Side-chain substitutions in an antibody Fv against a Rhizobiaceae DUF982 domain-containing protein

The target, a DUF982 domain-containing protein from Rhizobiaceae, had this sequence: MRNTSWEKPVHVTFGHLGTEYVKSPFEALALLTDRWPDMRGPEFVRARSACRAALDGRKSPEEARQQFEQAVSEARLYTH

The starting Fv had this sequence: VH: QVQLQQSGPRLVRPSQTLSLTCAISGDTSGSKFAIWSWIRQSPSRGLEWLGKTNILSPPTNKYAVSVESRITVNPDTSRNQFTLQLNSVTPEDTALYYCARQLIGLDSMTGFDYWGQGTLVTVSS VL: QSALTQPASVSGSPGQSITISCTGTSSDIGAGSYVHWYQQHPDKAPKVLLYENSKRASGVSSRFSGSKSGNTASLTISGLQAEDQADYHCQSQLGGFVTVFGGGTKLTVL

The site took in the target's N-terminus, strand residues between F14 and E20, a helical stretch from F26 to D34, the loop after it, and helical residues from R48 to D56. All structures and binding outcomes described here were predicted by computation, and none came from an experiment. Numbering is sequential along each chain. Antibody residues carry VH or VL, and residues without a chain label belong to the target. Each design was made from, and compared with, the best one so far, called the baseline.

The first design, VH L56N/T60N, was computed to be favorable. The starting Fv had no reliable placement on the target, whereas this one did. In CDR-H2, VH N60 hydrogen-bonded to S24 and rested against E27, while VH N56 only grazed T4, F26 and L55. An amide plausibly suited the polar surface around S24, but neither substitution was tested alone. Both entered the baseline.

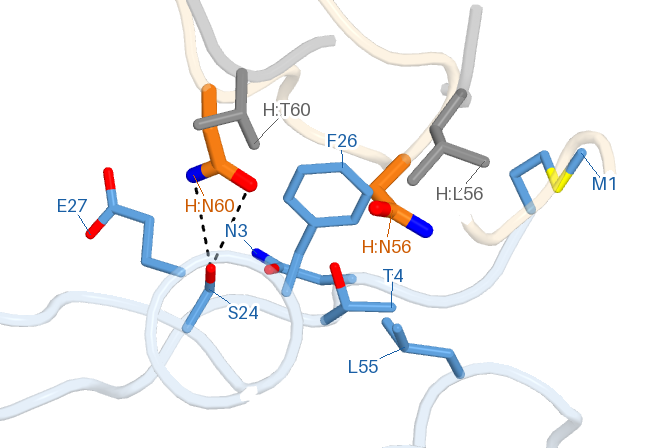
VH L56N/T60N is shown near target T4, S24, F26, E27 and L55, with old side chains gray, new ones orange and target residues blue. Throughout, dashed lines are the polar contacts of just the one model drawn; the text counts only contacts that most of the models share.

VH I35V, in CDR-H1, was expected to reduce affinity and was dropped. Valine, one carbon smaller, still lay against F26. Elsewhere, the hydrogen bonds from VH S57 to the T4 backbone, VH N60 to S24 and VH G105 to R52 disappeared, while the VH L106 backbone gained one to R48. Isoleucine's extra bulk may have helped seat the neighboring loops.

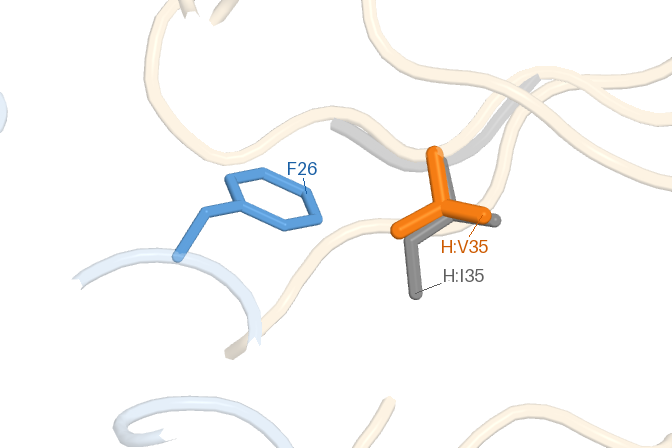
VH I35V is shown beside target F26.

For VH I55F, the predicted effect was positive, and it joined the baseline. Neither residue at this CDR-H2 position made lasting contact with the target, although neighboring VH N56 gained a hydrogen bond to T4. The ring may have influenced the loop's shape, but direct contacts did not explain the result.

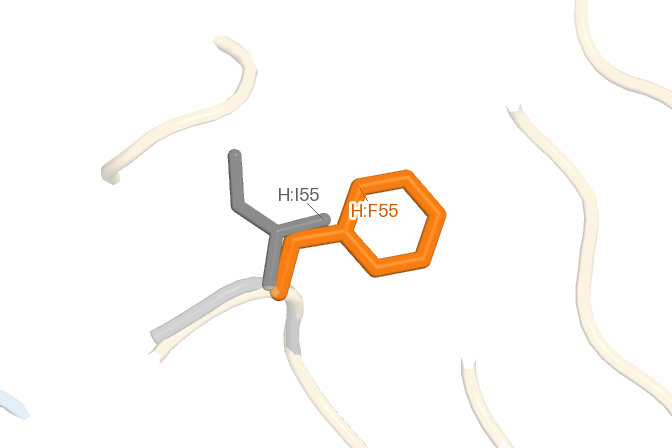
VH I55F is shown with no target residue close enough to draw.

VH Q102K, in CDR-H3, was expected to enhance affinity and was carried forward. Glutamine had made no stable contact, whereas the longer, positively charged lysine formed a salt bridge with D34, the likeliest source of the gain. VH G105 and VH T110 also engaged T33. These additions apparently outweighed the loss of hydrogen bonds from VH N56 to T4 and VH I104 to R52, and of VH M109 packing against A30.

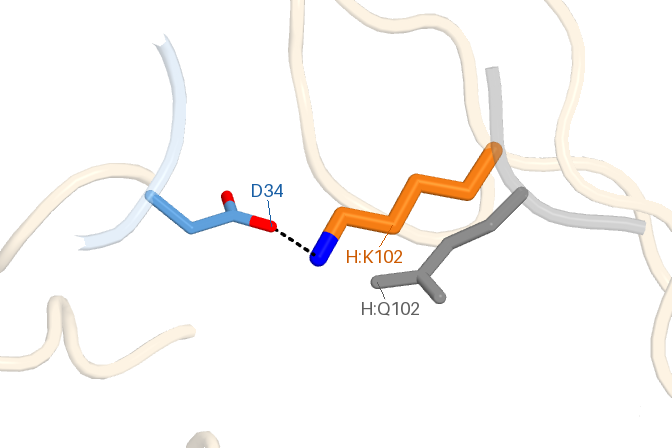
VH Q102K is shown beside target D34.

VH T110D was computed to be strongly unfavorable and was discarded. Threonine had sat against T33, but aspartate found no steady partner, and VH N60 lost its bond to S24. Replacing a small packing residue with an unpaired carboxylate was probably costly, since charged groups resist being taken out of water.

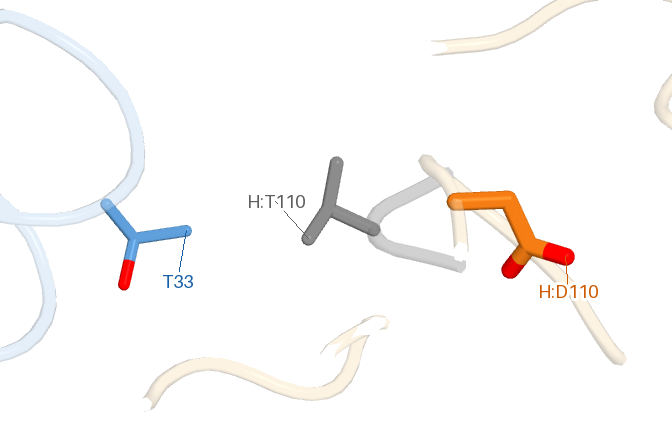
VH T110D is shown beside target T33.

With VL S27D, in CDR-L1, predicted affinity was essentially unchanged, so the baseline stood. Serine had brushed R35, while aspartate lay against H16 and L17. Elsewhere, VH D107 lost its salt bridge with R48, so the gain and the loss may have canceled.

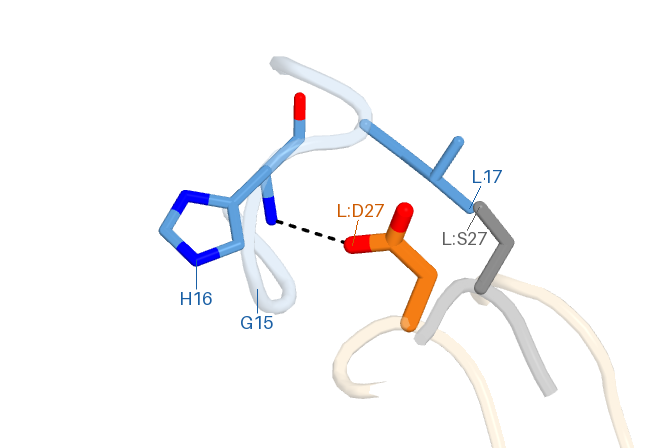
VL S27D is shown with target G15, H16 and L17.

Combining VH N56L/P58I with VL F97N had a large negative predicted effect, and the design was set aside. The Fv could no longer be placed reliably. In the baseline, VH N56 had contacted F26, VH P58 had met N3 and S5, and VL F97 had covered E27, A30 and L31. Losing proline's rigidity or phenylalanine's nonpolar surface could have mattered, but no single substitution could be blamed.

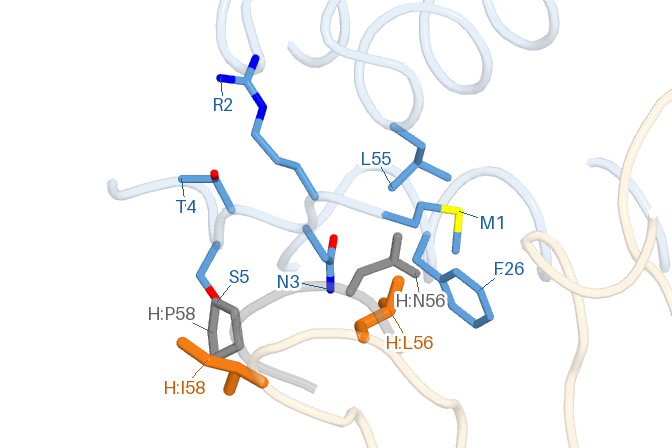
VH N56L/P58I is shown with target M1 through S5, F26 and L55.

VH N54D/N56I/D107Y was expected to reduce affinity sharply and was not kept. VH positions 54 and 56 still met F26, and the isoleucine also reached M1 and N3. However, tyrosine gave up the salt bridges of VH D107 with R48 and R52, and VH S57 lost its hold on M1 and T4. New contacts elsewhere, including a salt bridge from VL K68 to D38, evidently did not compensate.

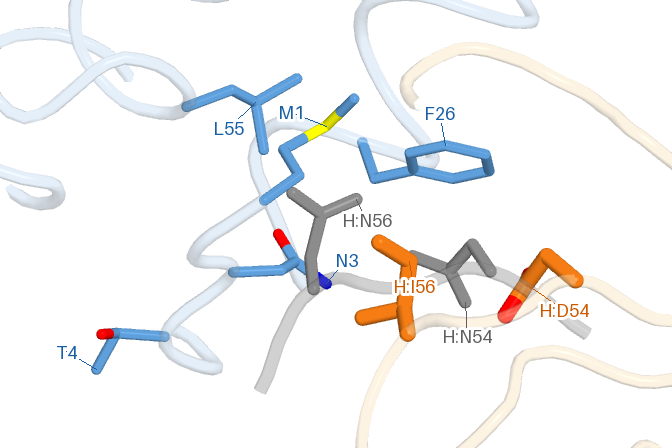
VH N54D/N56I is shown with target M1, N3, T4, F26 and L55.

The predicted effect of VH S57G was strongly negative, and serine stayed. It had packed against M1 and hydrogen-bonded through its backbone to T4. Glycine only skimmed M1, T4 and L55, and although VH P58 now met T4, VH N60 lost its bond to S24. Glycine has the same backbone bonding groups but far more freedom, so it may have loosened the loop. Even backbone contacts can depend on a side chain.

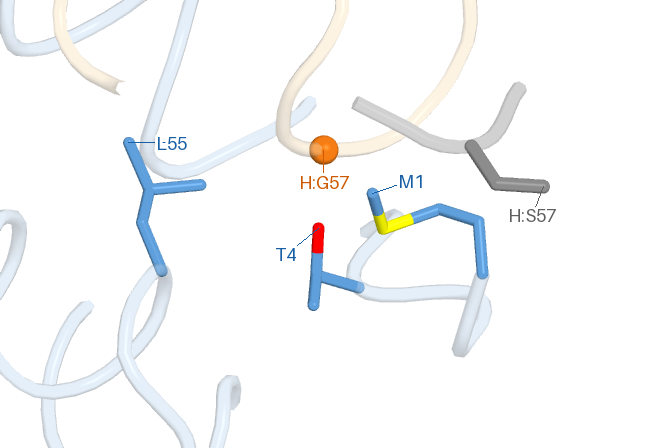
VH S57G is shown near target M1, T4 and L55, with the old binder laid onto the new pose.

VH S57G/D107R was computed to be highly unfavorable and was rejected. Glycine again lost the bonds to T4, while arginine put a positive charge near R48, where aspartate had offered a complementary one. VL Y34 also came away from D34. Repulsion probably did harm, but its share was unclear because the glycine substitution had been so damaging alone.

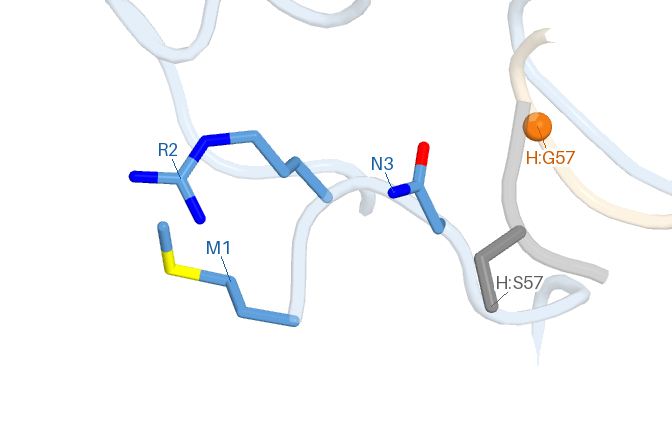
VH S57G is shown with target M1, R2 and N3.

On its own, VH D107K was expected to reduce affinity, leaving the baseline in place. The salt bridges with R48 and R52 vanished, lysine found no lasting partner, and VH S57 lost a backbone bond to T4. Together with the tyrosine and arginine designs, this suggested that the target's arginine patch preferred an acid opposite it.

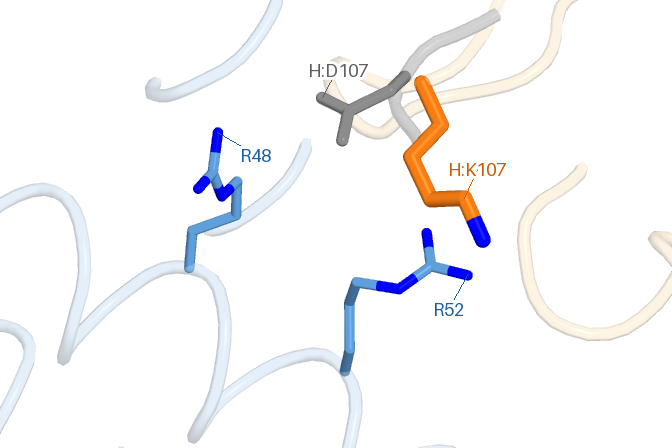
VH D107K is shown with target R48 and R52.

VL F97W, in CDR-L3, had a negative predicted effect and was not retained. Tryptophan kept contact with E27 and L31 and hydrogen-bonded to E20, but it left A30, and the VL G96 backbone lost its own bond to E20. VH N60 switched from S24 to E27, and VH S57 lost a bond to T4. The larger ring seemed to fit this helical surface less well.

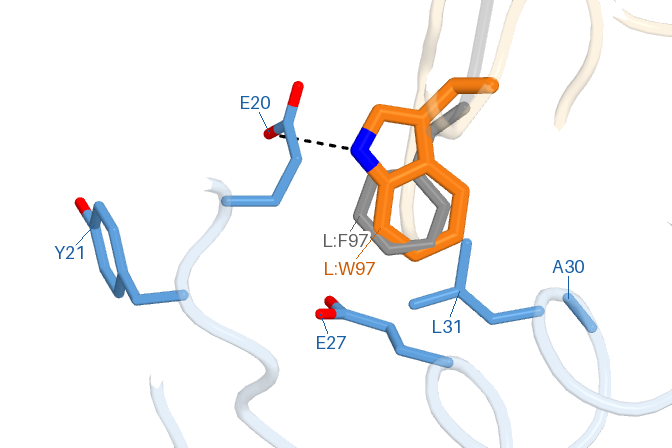
VL F97W is shown with target E20, Y21, E27, A30 and L31.

VH N56L together with VL L94A/G95Q was computed to be favorable and became the baseline. VH L56 extended the packing from F26 to M1 and N3, the VH S57 backbone paired with M1 and N3 instead of T4, and VH K32 reached M1. VL A94 lightly touched E20 and R35, where leucine had made no stable contact, and VL Q95 lay against E20 in place of glycine's backbone bond to R35. A closer fit around the N-terminus may have helped, but the credit belonged to the set.

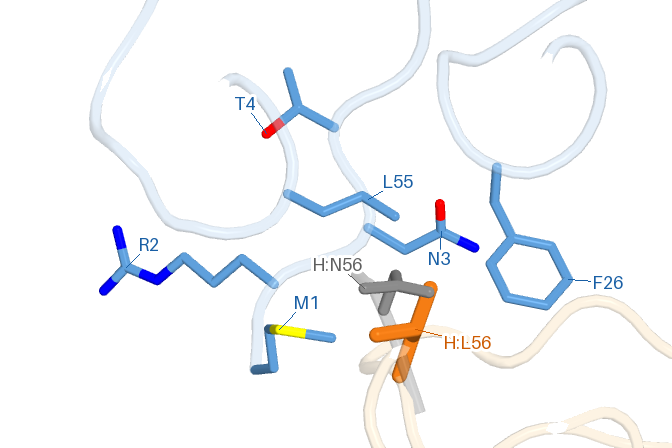
VH N56L is shown with target M1 through T4, F26 and L55.

VH K102A with VL G32D/N53H was expected to reduce affinity greatly and was abandoned. No dependable binding arrangement emerged. The replaced VL residues had only grazed R35 and D38, respectively, whereas VH K102 had supplied the salt bridge to D34. Removing that charge was a plausible cause, though it was not isolated.

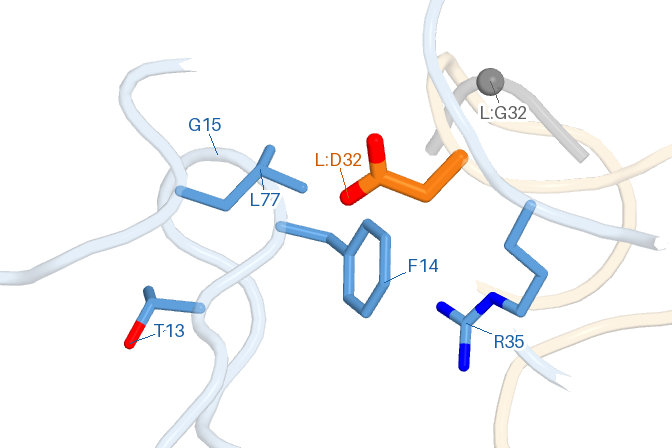
VL G32D is shown near target T13, F14, G15 and R35, with the variant laid onto the earlier design's pose.

For VH F33E/I104G/L106D, the predicted effect was strongly negative, and none was kept. VH F33 had rested on R52 and L55, while glutamate met L29 and formed a salt bridge with R52. VH I104 had spanned F26, L29, A30 and T33, but glycine merely brushed T33 and R52, and VH G105 lost its bond to T33. VH position 106 stayed peripheral. The new charge pair apparently could not make up for the lost nonpolar packing.

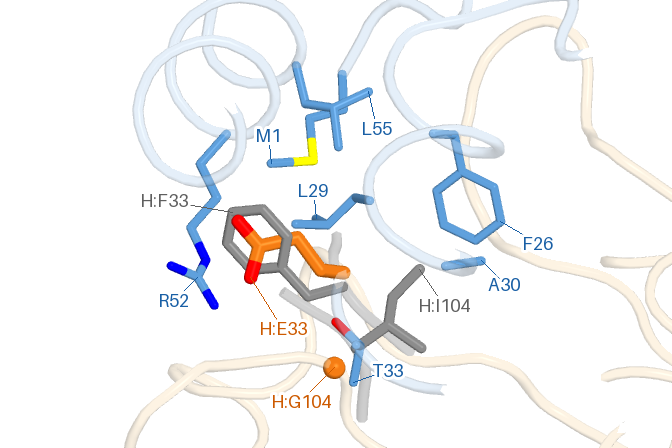
VH F33E/I104G is shown with target F26, L29, A30, T33, R52 and L55.

VL G32D/G96S was computed to be roughly neutral, and the baseline was unchanged. VL D32 went beyond glycine's faint contact with R35, lying against F14 and P37 and pairing backbones with W36. VL S96 preserved the backbone bond to E20. In exchange, VL S26 left L17, and VL S33 and VL Q93 left R35, so contacts seemed to have been redistributed without net benefit.

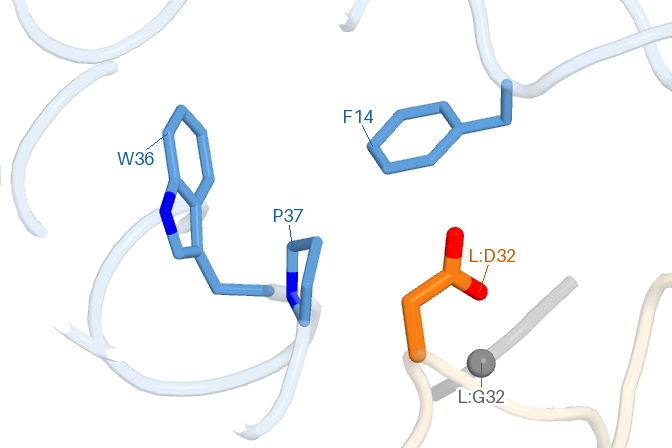
VL G32D is shown with target F14, W36 and P37.

VH A34P/N60I with VL H36R was expected to reduce affinity substantially and was not adopted. VL R36 turned a slight contact with D34 into a salt bridge, and VL Y34 gained a bond to the W36 backbone. VH I60 still met N3 and F26 but lacked asparagine's hydrogen bond to N3, and VH K32 left M1. VH P34, like alanine, hardly reached F26. The lost bond or proline's backbone constraint might have been responsible, but the contacts did not settle it.

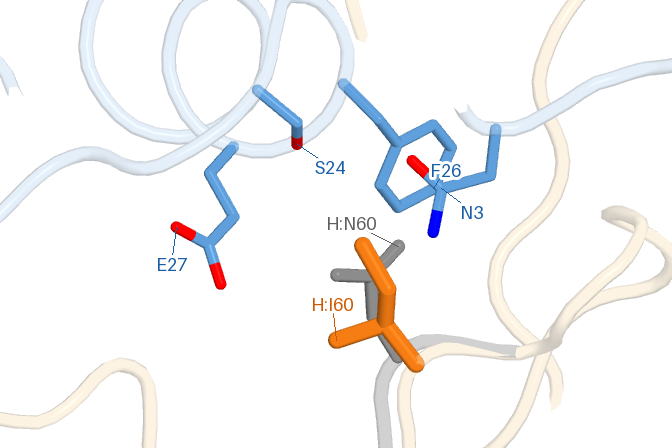
VH N60I is shown with target N3, S24, F26 and E27.

The best design overall was the baseline formed by VH N56L with VL L94A/G95Q. Because VH position 56 had returned to leucine, it differed from the start by VH I55F/T60N/Q102K and VL L94A/G95Q. It was computed to be far more favorable than the start and had a confidently modelled interface.

Its sequence was: VH: QVQLQQSGPRLVRPSQTLSLTCAISGDTSGSKFAIWSWIRQSPSRGLEWLGKTNFLSPPNNKYAVSVESRITVNPDTSRNQFTLQLNSVTPEDTALYYCARKLIGLDSMTGFDYWGQGTLVTVSS VL: QSALTQPASVSGSPGQSITISCTGTSSDIGAGSYVHWYQQHPDKAPKVLLYENSKRASGVSSRFSGSKSGNTASLTISGLQAEDQADYHCQSQAQGFVTVFGGGTKLTVL

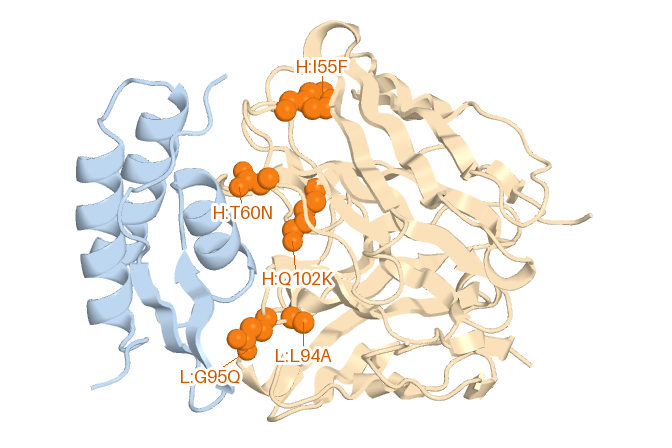
The whole final complex is shown with the target pale blue, the binder pale orange and the side chains that differ from the start as orange spheres.

Against this target, the predictions favored nonpolar cover along the helix beginning at F26, with VH I35, VH L56 and VH I104 around that ring and VL F97 over E27, A30 and L31. VH F33 added packing against R52 and L55. They also favored complementary charges, a lysine at VH 102 for D34 and an aspartate at VH 107 for the R48 patch. The target's N-terminus was held by the backbone of VH S57 and by VH N60, while phenylalanine at VH 55 seemed to help indirectly, and a neutral threonine at VH 110 suited T33.

Single substitutions argued against glycine at VH 57, an acid at VH 110, a positive charge at VH 107, a smaller side chain at VH 35 and a larger ring at VL 97. Combined substitutions warned, less specifically, against stripping VH K102 or VH I104. Throughout, a new salt bridge or hydrogen bond was no guarantee of better predicted affinity, and each had to be weighed against the contacts lost across the rest of the interface.